Side-chain changes in a nanobody modelled against an LprI-like domain

The starting design was a 121-residue nanobody that set all three CDR loops against a largely helical target, the lysozyme inhibitor LprI-like N-terminal domain-containing protein from Roseobacteraceae. All structures and binding outcomes here were computed, not measured.

Target sequence: MRALIIPLALMAAPSAAQEIVFDPSPVEICLSVHRNDDRTPDCVGAAAETCMEQTDGGYSTVGMAKCTNAETDEWDRLLNAEYQALRAELEEADARFGGGIDRSDAIRDAQRAWIAFRDADCMAKYAQYQDGTIRTTIGTICHLTHTARRTLELRGMREGLDGDL

Starting nanobody: QVQLQESGGGLVQAGGSLRLSCAASGRTSLILIMGWYRQAPGKERELVATITRDGITNYADSVRGRFTIARDNAKNTVYLQMNSLNPEDTAVYYCNARRVRLSTLEFEDYWGQGTQVTVSS

Folding the sequences together gives this model.
Amino acid sequence: MRALIIPLALMAAPSAAQEIVFDPSPVEICLSVHRNDDRTPDCVGAAAETCMEQTDGGYSTVGMAKCTNAETDEWDRLLNAEYQALRAELEEADARFGGGIDRSDAIRDAQRAWIAFRDADCMAKYAQYQDGTIRTTIGTICHLTHTARRTLELRGMREGLDGDL
Amino acid sequence: QVQLQESGGGLVQAGGSLRLSCAASGRTSLILIMGWYRQAPGKERELVATITRDGITNYADSVRGRFTIARDNAKNTVYLQMNSLNPEDTAVYYCNARRVRLSTLEFEDYWGQGTQVTVSS
């Protein structure tokens, strides 16, 4: 079951028609100022918006989608790092405390369910619109928001473990 | 923050035509829907027309066939061509822009200050 959380890298391979100017630094900063809050921080989307401003054609439908997906890819990289660290910490807790609870398996199953939910939720939002530009924009933002929020949630779980373990 | 500047209002005789323009400035990325609303004295603001980024239009029944909305995405500008005007079209016309917020997937509405259209008989 090792490989199934490895994201399909939406590597922002630029199309031949458009190369984006993307700096992931605002994502790292956004994660570092996490406040253990259940709201999506306002800093989510900042790297994508800077990318749109700095990229020729960045405000076109294609440019907005590429810049938004590039931020999602950085959040996805961080999500996988948080997930792997959390799994390792929970495996250690399972070995140390035992007791018939498989903490590591529970978070694996939760992450699989979250992936399925994200995909279904974003499809449901996508389907509410008739216009192809709106649909594309809603779909890409939905993936950004879900991925960023889940990254923050997993980090919060790790911080909770530090207090309990 | 988005700012909207309307122009093209004025006084016109019944049967005449006007063309309204509205230019968006500021954070114009992710403005997905633009439109025109109007408010006559003593009445509630009502929809006139909307247009999506891909050009899908919606018109109030009272203006269908007489008014045409168009959008220039490169200039972040929306236009309303008003033909066959009658005195009941007299109102303040407001530009609207609906922007999506990346962090929350919520729409934000922005409004111009309005431009007066007066149709005399």

Residues are numbered sequentially along each chain, not by an antibody scheme. CDR1 lay against target Y59, M64, I134 and T137, while CDR2 sat by target D131 and T133. CDR3 covered the target's I138, I141 and C142 and reached its Y129. Binder R27 and R99 both formed salt bridges with target E49.

1. For the variant with D54V in CDR2 and L102K in CDR3, predicted binding deteriorated sharply, and no reliable pose emerged. D54 had hydrogen-bonded to target T133, which a valine side chain cannot do, and L102 had rested on target G45 and I141, an unpromising place for a charge. Either change could have been responsible, and the starting design remained the current lead.

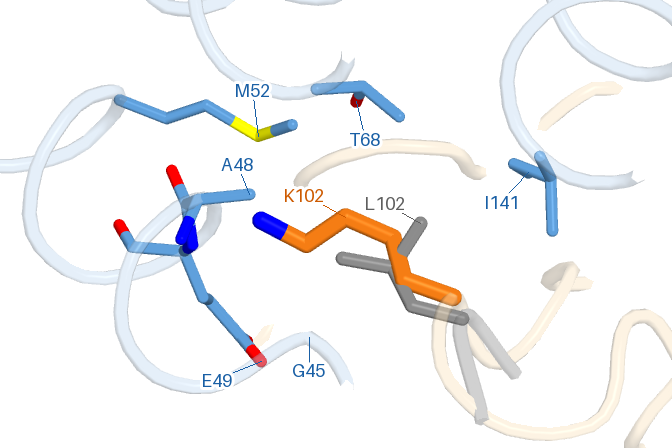
L102K with the variant laid onto the earlier pose, near target G45, E49 and I141; old side chain gray, new one orange, target residues blue. Each close-up shows one of several predicted models, with close polar atoms joined by dashes; the discussion ignores those that don't recur across predictions.

2. Modelling L105N in CDR3 gave improved binding. The leucine had touched target K125, I138, I141 and C142. The asparagine stayed against both isoleucines and added a hydrogen bond to the I138 backbone, which may have fixed the loop more precisely than nonpolar contact alone. This variant became the current lead.

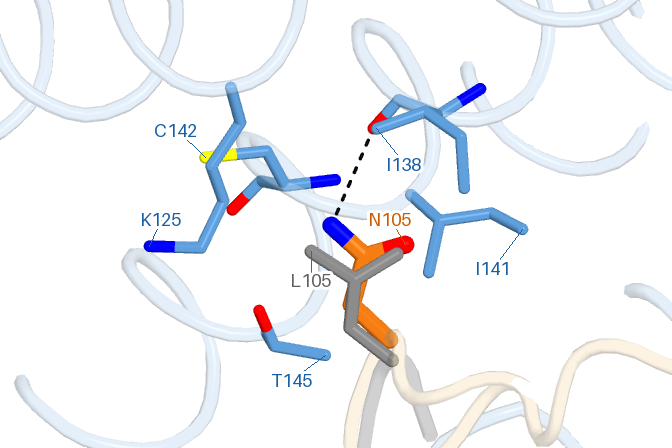
L105N among target K125, I138, I141 and C142.

3. S29P in CDR1 was predicted to make a better binder than the current lead. Proline gave up the serine's hydrogen bond to target E49 but kept the contact with target Y59. Its ring restricts the backbone, so it plausibly steadied the loop. The change was carried forward alongside L105N.

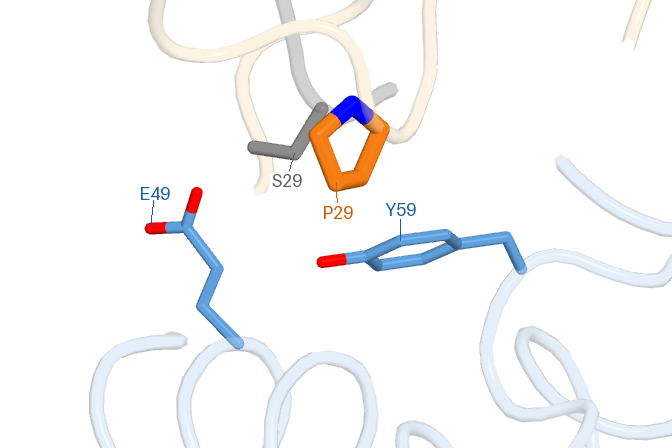
S29P beside target E49 and Y59.

4. The L102I variant was expected to bind about as strongly as the current lead. Isoleucine met the same target residues as leucine, G45, E49 and I141, so this CDR3 site seemed indifferent to where the side chain branched. Leucine stayed.

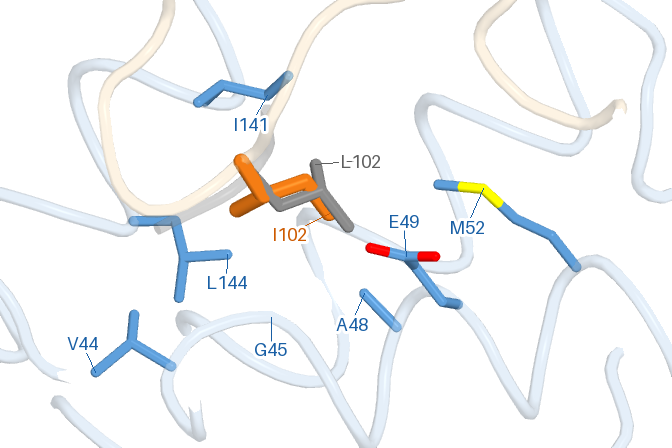
L102I with target G45, E49 and I141.

5. Combining P29D in CDR1 with N105I in CDR3 brought a large predicted loss of affinity. The aspartate lost the contact with target Y59 and put a negative charge near target E49. The isoleucine touched target K125 and C142 but could not make the asparagine's hydrogen bond to I138. Both looked unfavorable, though their effects could not be separated, and neither was kept.

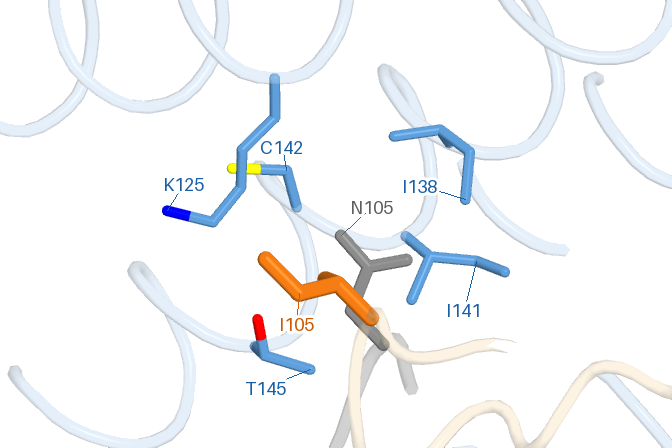
N105I near target K125, I138 and C142.

6. With I56N in CDR2 and T104Q in CDR3, modelled binding weakened. I56 had leaned on target D131, whereas asparagine only grazed T133. Glutamine gave the previously marginal position 104 a hydrogen bond to the backbone of target T40. Elsewhere, binder R27 lost its salt bridge and binder T52 its hold on D131, so the new bond apparently did not cover the losses. The pair was dropped.

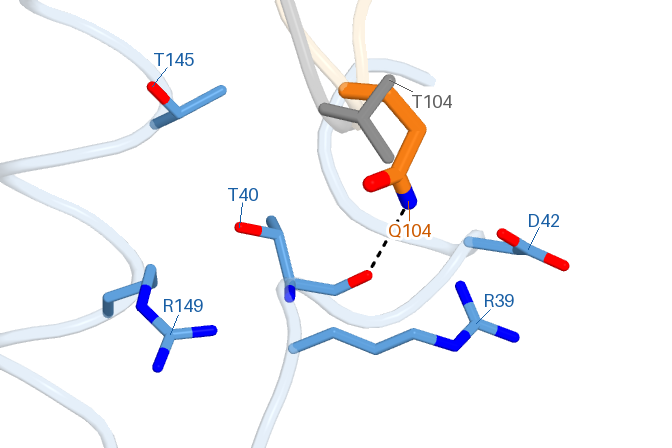
T104Q near target T40, T145 and R149.

7. The prediction for R99T in CDR3 was impaired binding. Arginine had reached target E49 to form a salt bridge, while the short, neutral threonine made no lasting contact with the target. Binder L102 also slipped away from E49. The charge pair appeared to matter, and R99 was retained.

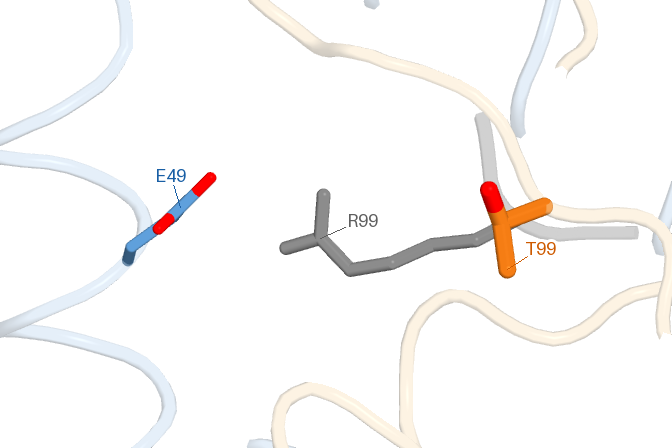
R99T and target E49.

8. R27K in CDR1 left the binder on a par with the current lead in predicted affinity. Lysine preserved the salt bridge to target E49, suggesting that either long, positive side chain would serve. The lead kept its arginine.

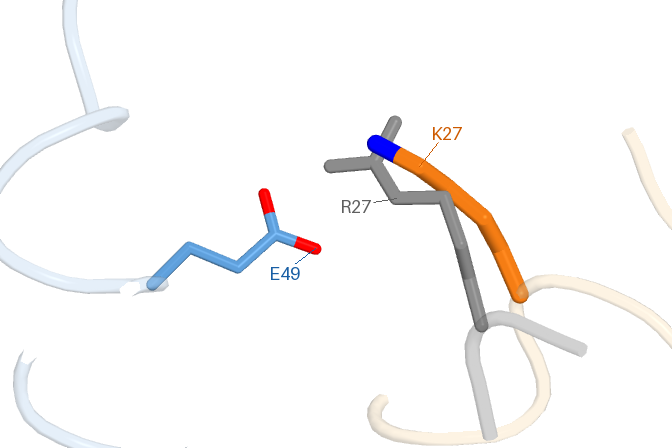
R27K beside target E49.

9. The L32I variant was computed to bind less strongly. In CDR1, leucine had nestled against target I134 and T137, but isoleucine touched M64 instead. Binder R27 lost its salt bridge, and binder T52 its contacts with target D131. Branching next to the backbone may have fitted poorly and shifted the neighboring loops. The change was discarded.

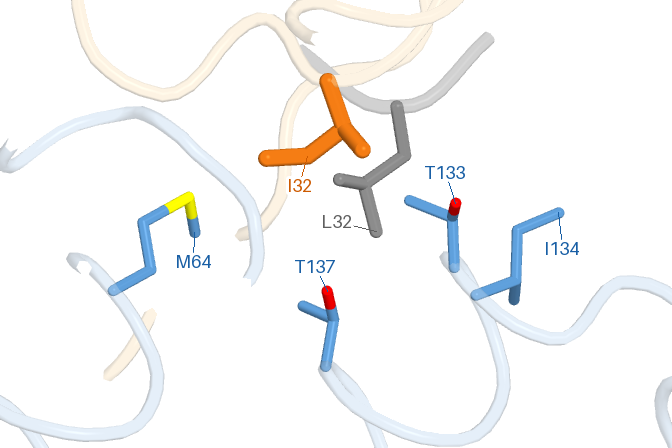
L32I among target M64, I134 and T137.

10. For L32T together with I56H in CDR2, the prediction was a large loss of affinity. Threonine, also branched next to the backbone, likewise traded target I134 and T137 for M64. Histidine left target D131 and only brushed T133. This echoed the earlier changes at both positions, without showing which cost more. The current lead stood.

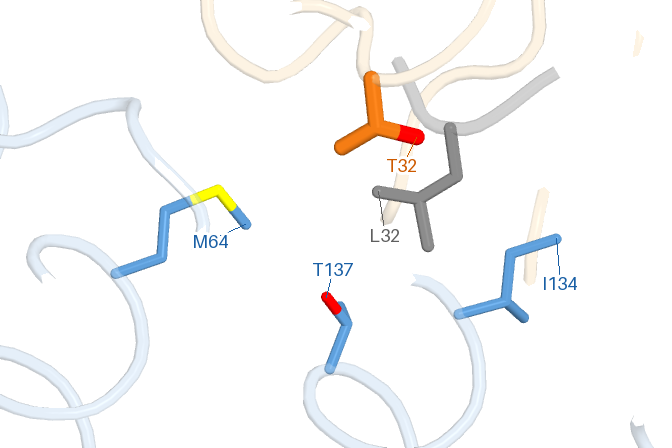
L32T with target M64, I134 and T137.

11. With R53L in CDR2 and L102P in CDR3, predicted binding improved. Leucine surrendered the arginine's hydrogen bond to the backbone of target Y59, but lay against target S60, M64 and T133. Proline stayed on target G45 and I141, and its backbone hydrogen-bonded to T145. Binder T28 also gained a hydrogen bond to Y59. Closer nonpolar packing and a stiffer CDR3 could both have helped, so neither change alone could be credited. Both entered the current lead.

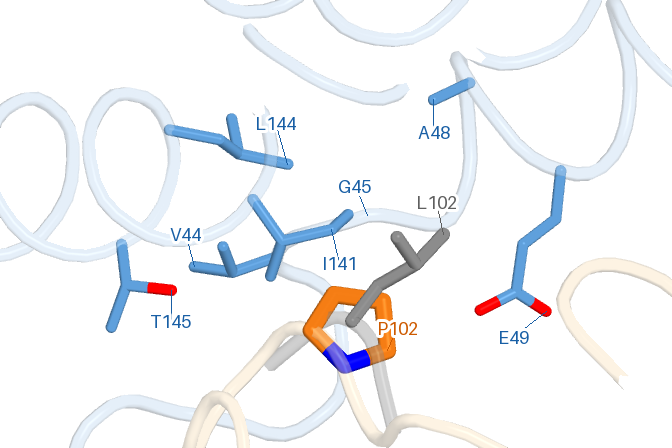
L102P near target G45, I141 and T145.

12. Modelled on this new lead, R27K gave essentially unaltered binding. Lysine lacked the arginine's additional packing against target E49, and binder P102 lost touch with target I141, but the salt bridge survived. Charge again seemed to be the main requirement, and R27 stayed.

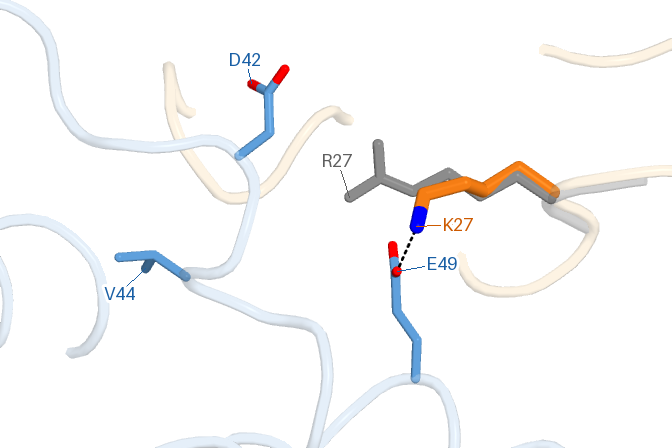
R27K with target D42, V44 and E49.

13. F107D in CDR3 made a much poorer binder than the current lead, by prediction. The phenylalanine ring had lain against target Y129 and I134. Aspartate hydrogen-bonded to Y129 but left I134, and in CDR1 binder T28 lost its bond to target Y59. A small charged group was presumably no substitute for a broad nonpolar face, so F107 was retained.

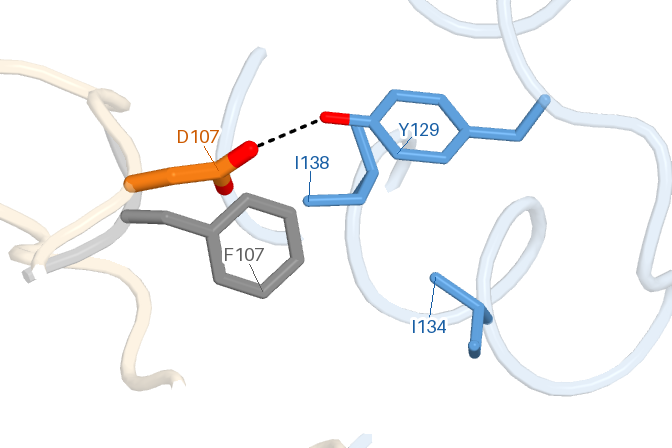
F107D among target Y129, I134 and I138.

14. The variant carrying R27K and T28I in CDR1 was expected to bind less strongly. This time the lysine lay against target Y59 instead of pairing with E49. Isoleucine, lacking the threonine's hydroxyl, lost the hydrogen bond to Y59 and hardly reached it. Since R27K alone had been neutral on the same lead, T28I, alone or in concert with it, was the likely cause. Neither was adopted.

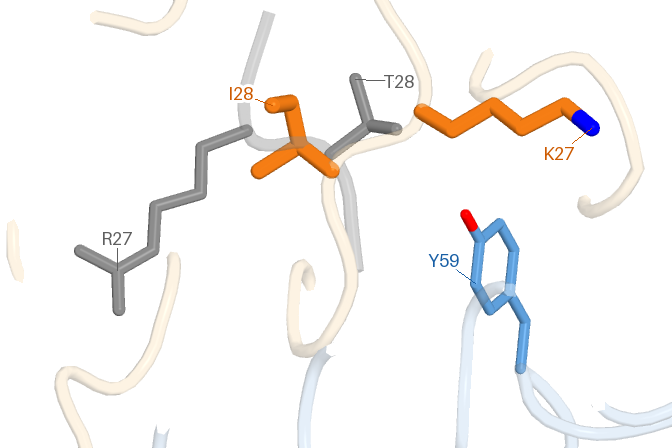
R27K and T28I near target Y59, with the old binder laid onto the new pose.

15. T52H in CDR2 produced no real change in predicted affinity. The threonine by now only skimmed target D131 and I134. Histidine made firmer contact with I134, but binder L32 lost target M64 and binder L53 lost target T133, so gains and losses may have cancelled. Threonine stayed.

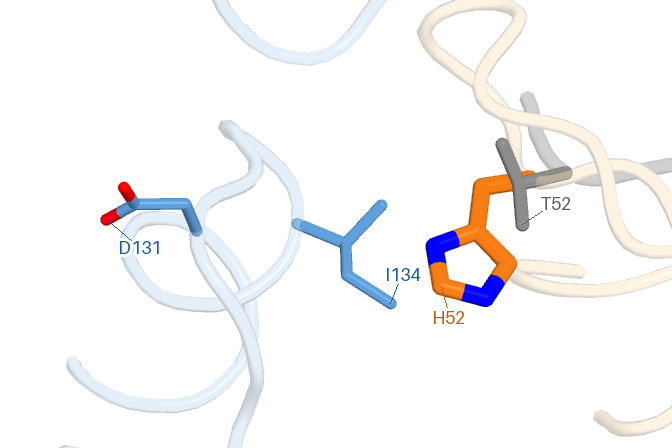
T52H beside target D131 and I134.

16. For P102Y in CDR3, modelled binding fell steeply. Tyrosine kept the proline's contacts and added target V44, E49 and L144, so the local contacts did not explain the result. In CDR1, however, binder T28 lost its bond to target Y59 and binder P29 lost target M52. The bulky ring may have wedged that loop away, and proline was retained.

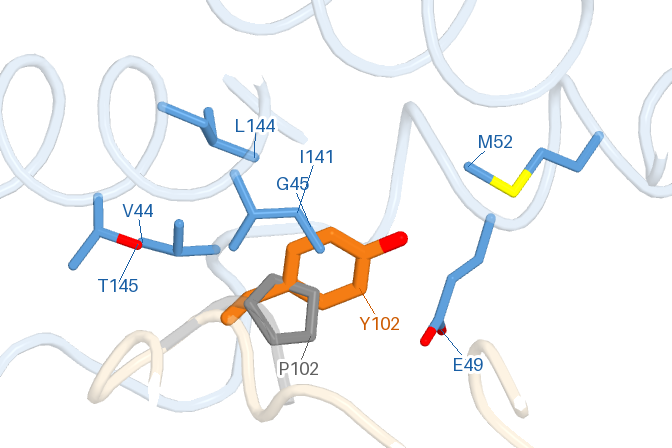
P102Y among target V44, G45, E49, I141 and L144.

The best design overall was variant 11, carrying S29P, R53L, L102P and L105N. It was predicted to bind far better than the starting design, with a confidently modelled interface.

Final nanobody: QVQLQESGGGLVQAGGSLRLSCAASGRTPLILIMGWYRQAPGKERELVATITLDGITNYADSVRGRFTIARDNAKNTVYLQMNSLNPEDTAVYYCNARRVRPSTNEFEDYWGQGTQVTVSS

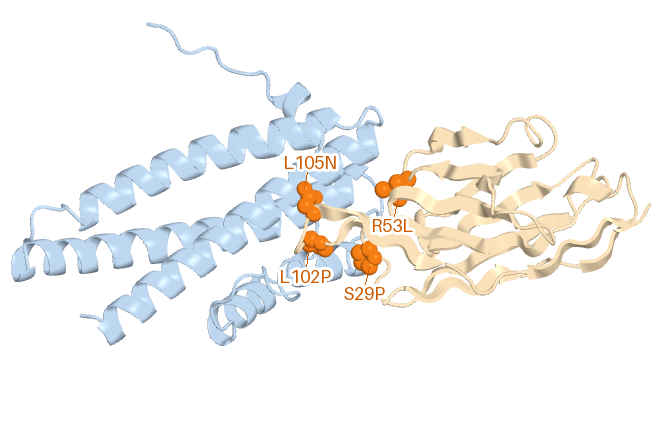
The final complex, with the target pale blue, the binder pale orange and side chains that differ from the start as orange spheres.

For this target, the predictions favored compact nonpolar packing held by a few well-placed polar bonds. Target E49 called for positive partners: arginine at binder position 99, and arginine or lysine at 27. Target Y59 was well served by a hydrogen-bonding threonine at 28 and a proline at 29. The hydrophobic surface around target M64, I134 and Y129 suited leucine at 32 and phenylalanine at 107, with leucine at 53 supported only as part of a pair. Along the helix bearing target I138 and I141, the models preferred a modest nonpolar residue at 102 and an asparagine at 105 that could bond to the backbone.

The predictions argued against removing the charge at 99, branching next to the backbone at 32, a bulky aromatic at 102 and aspartate at 107. Aspartate at 29, lysine at 102 and replacements of D54 or I56 were also suspect, though tested only in pairs. Added contacts were not enough in themselves when established ones were lost elsewhere.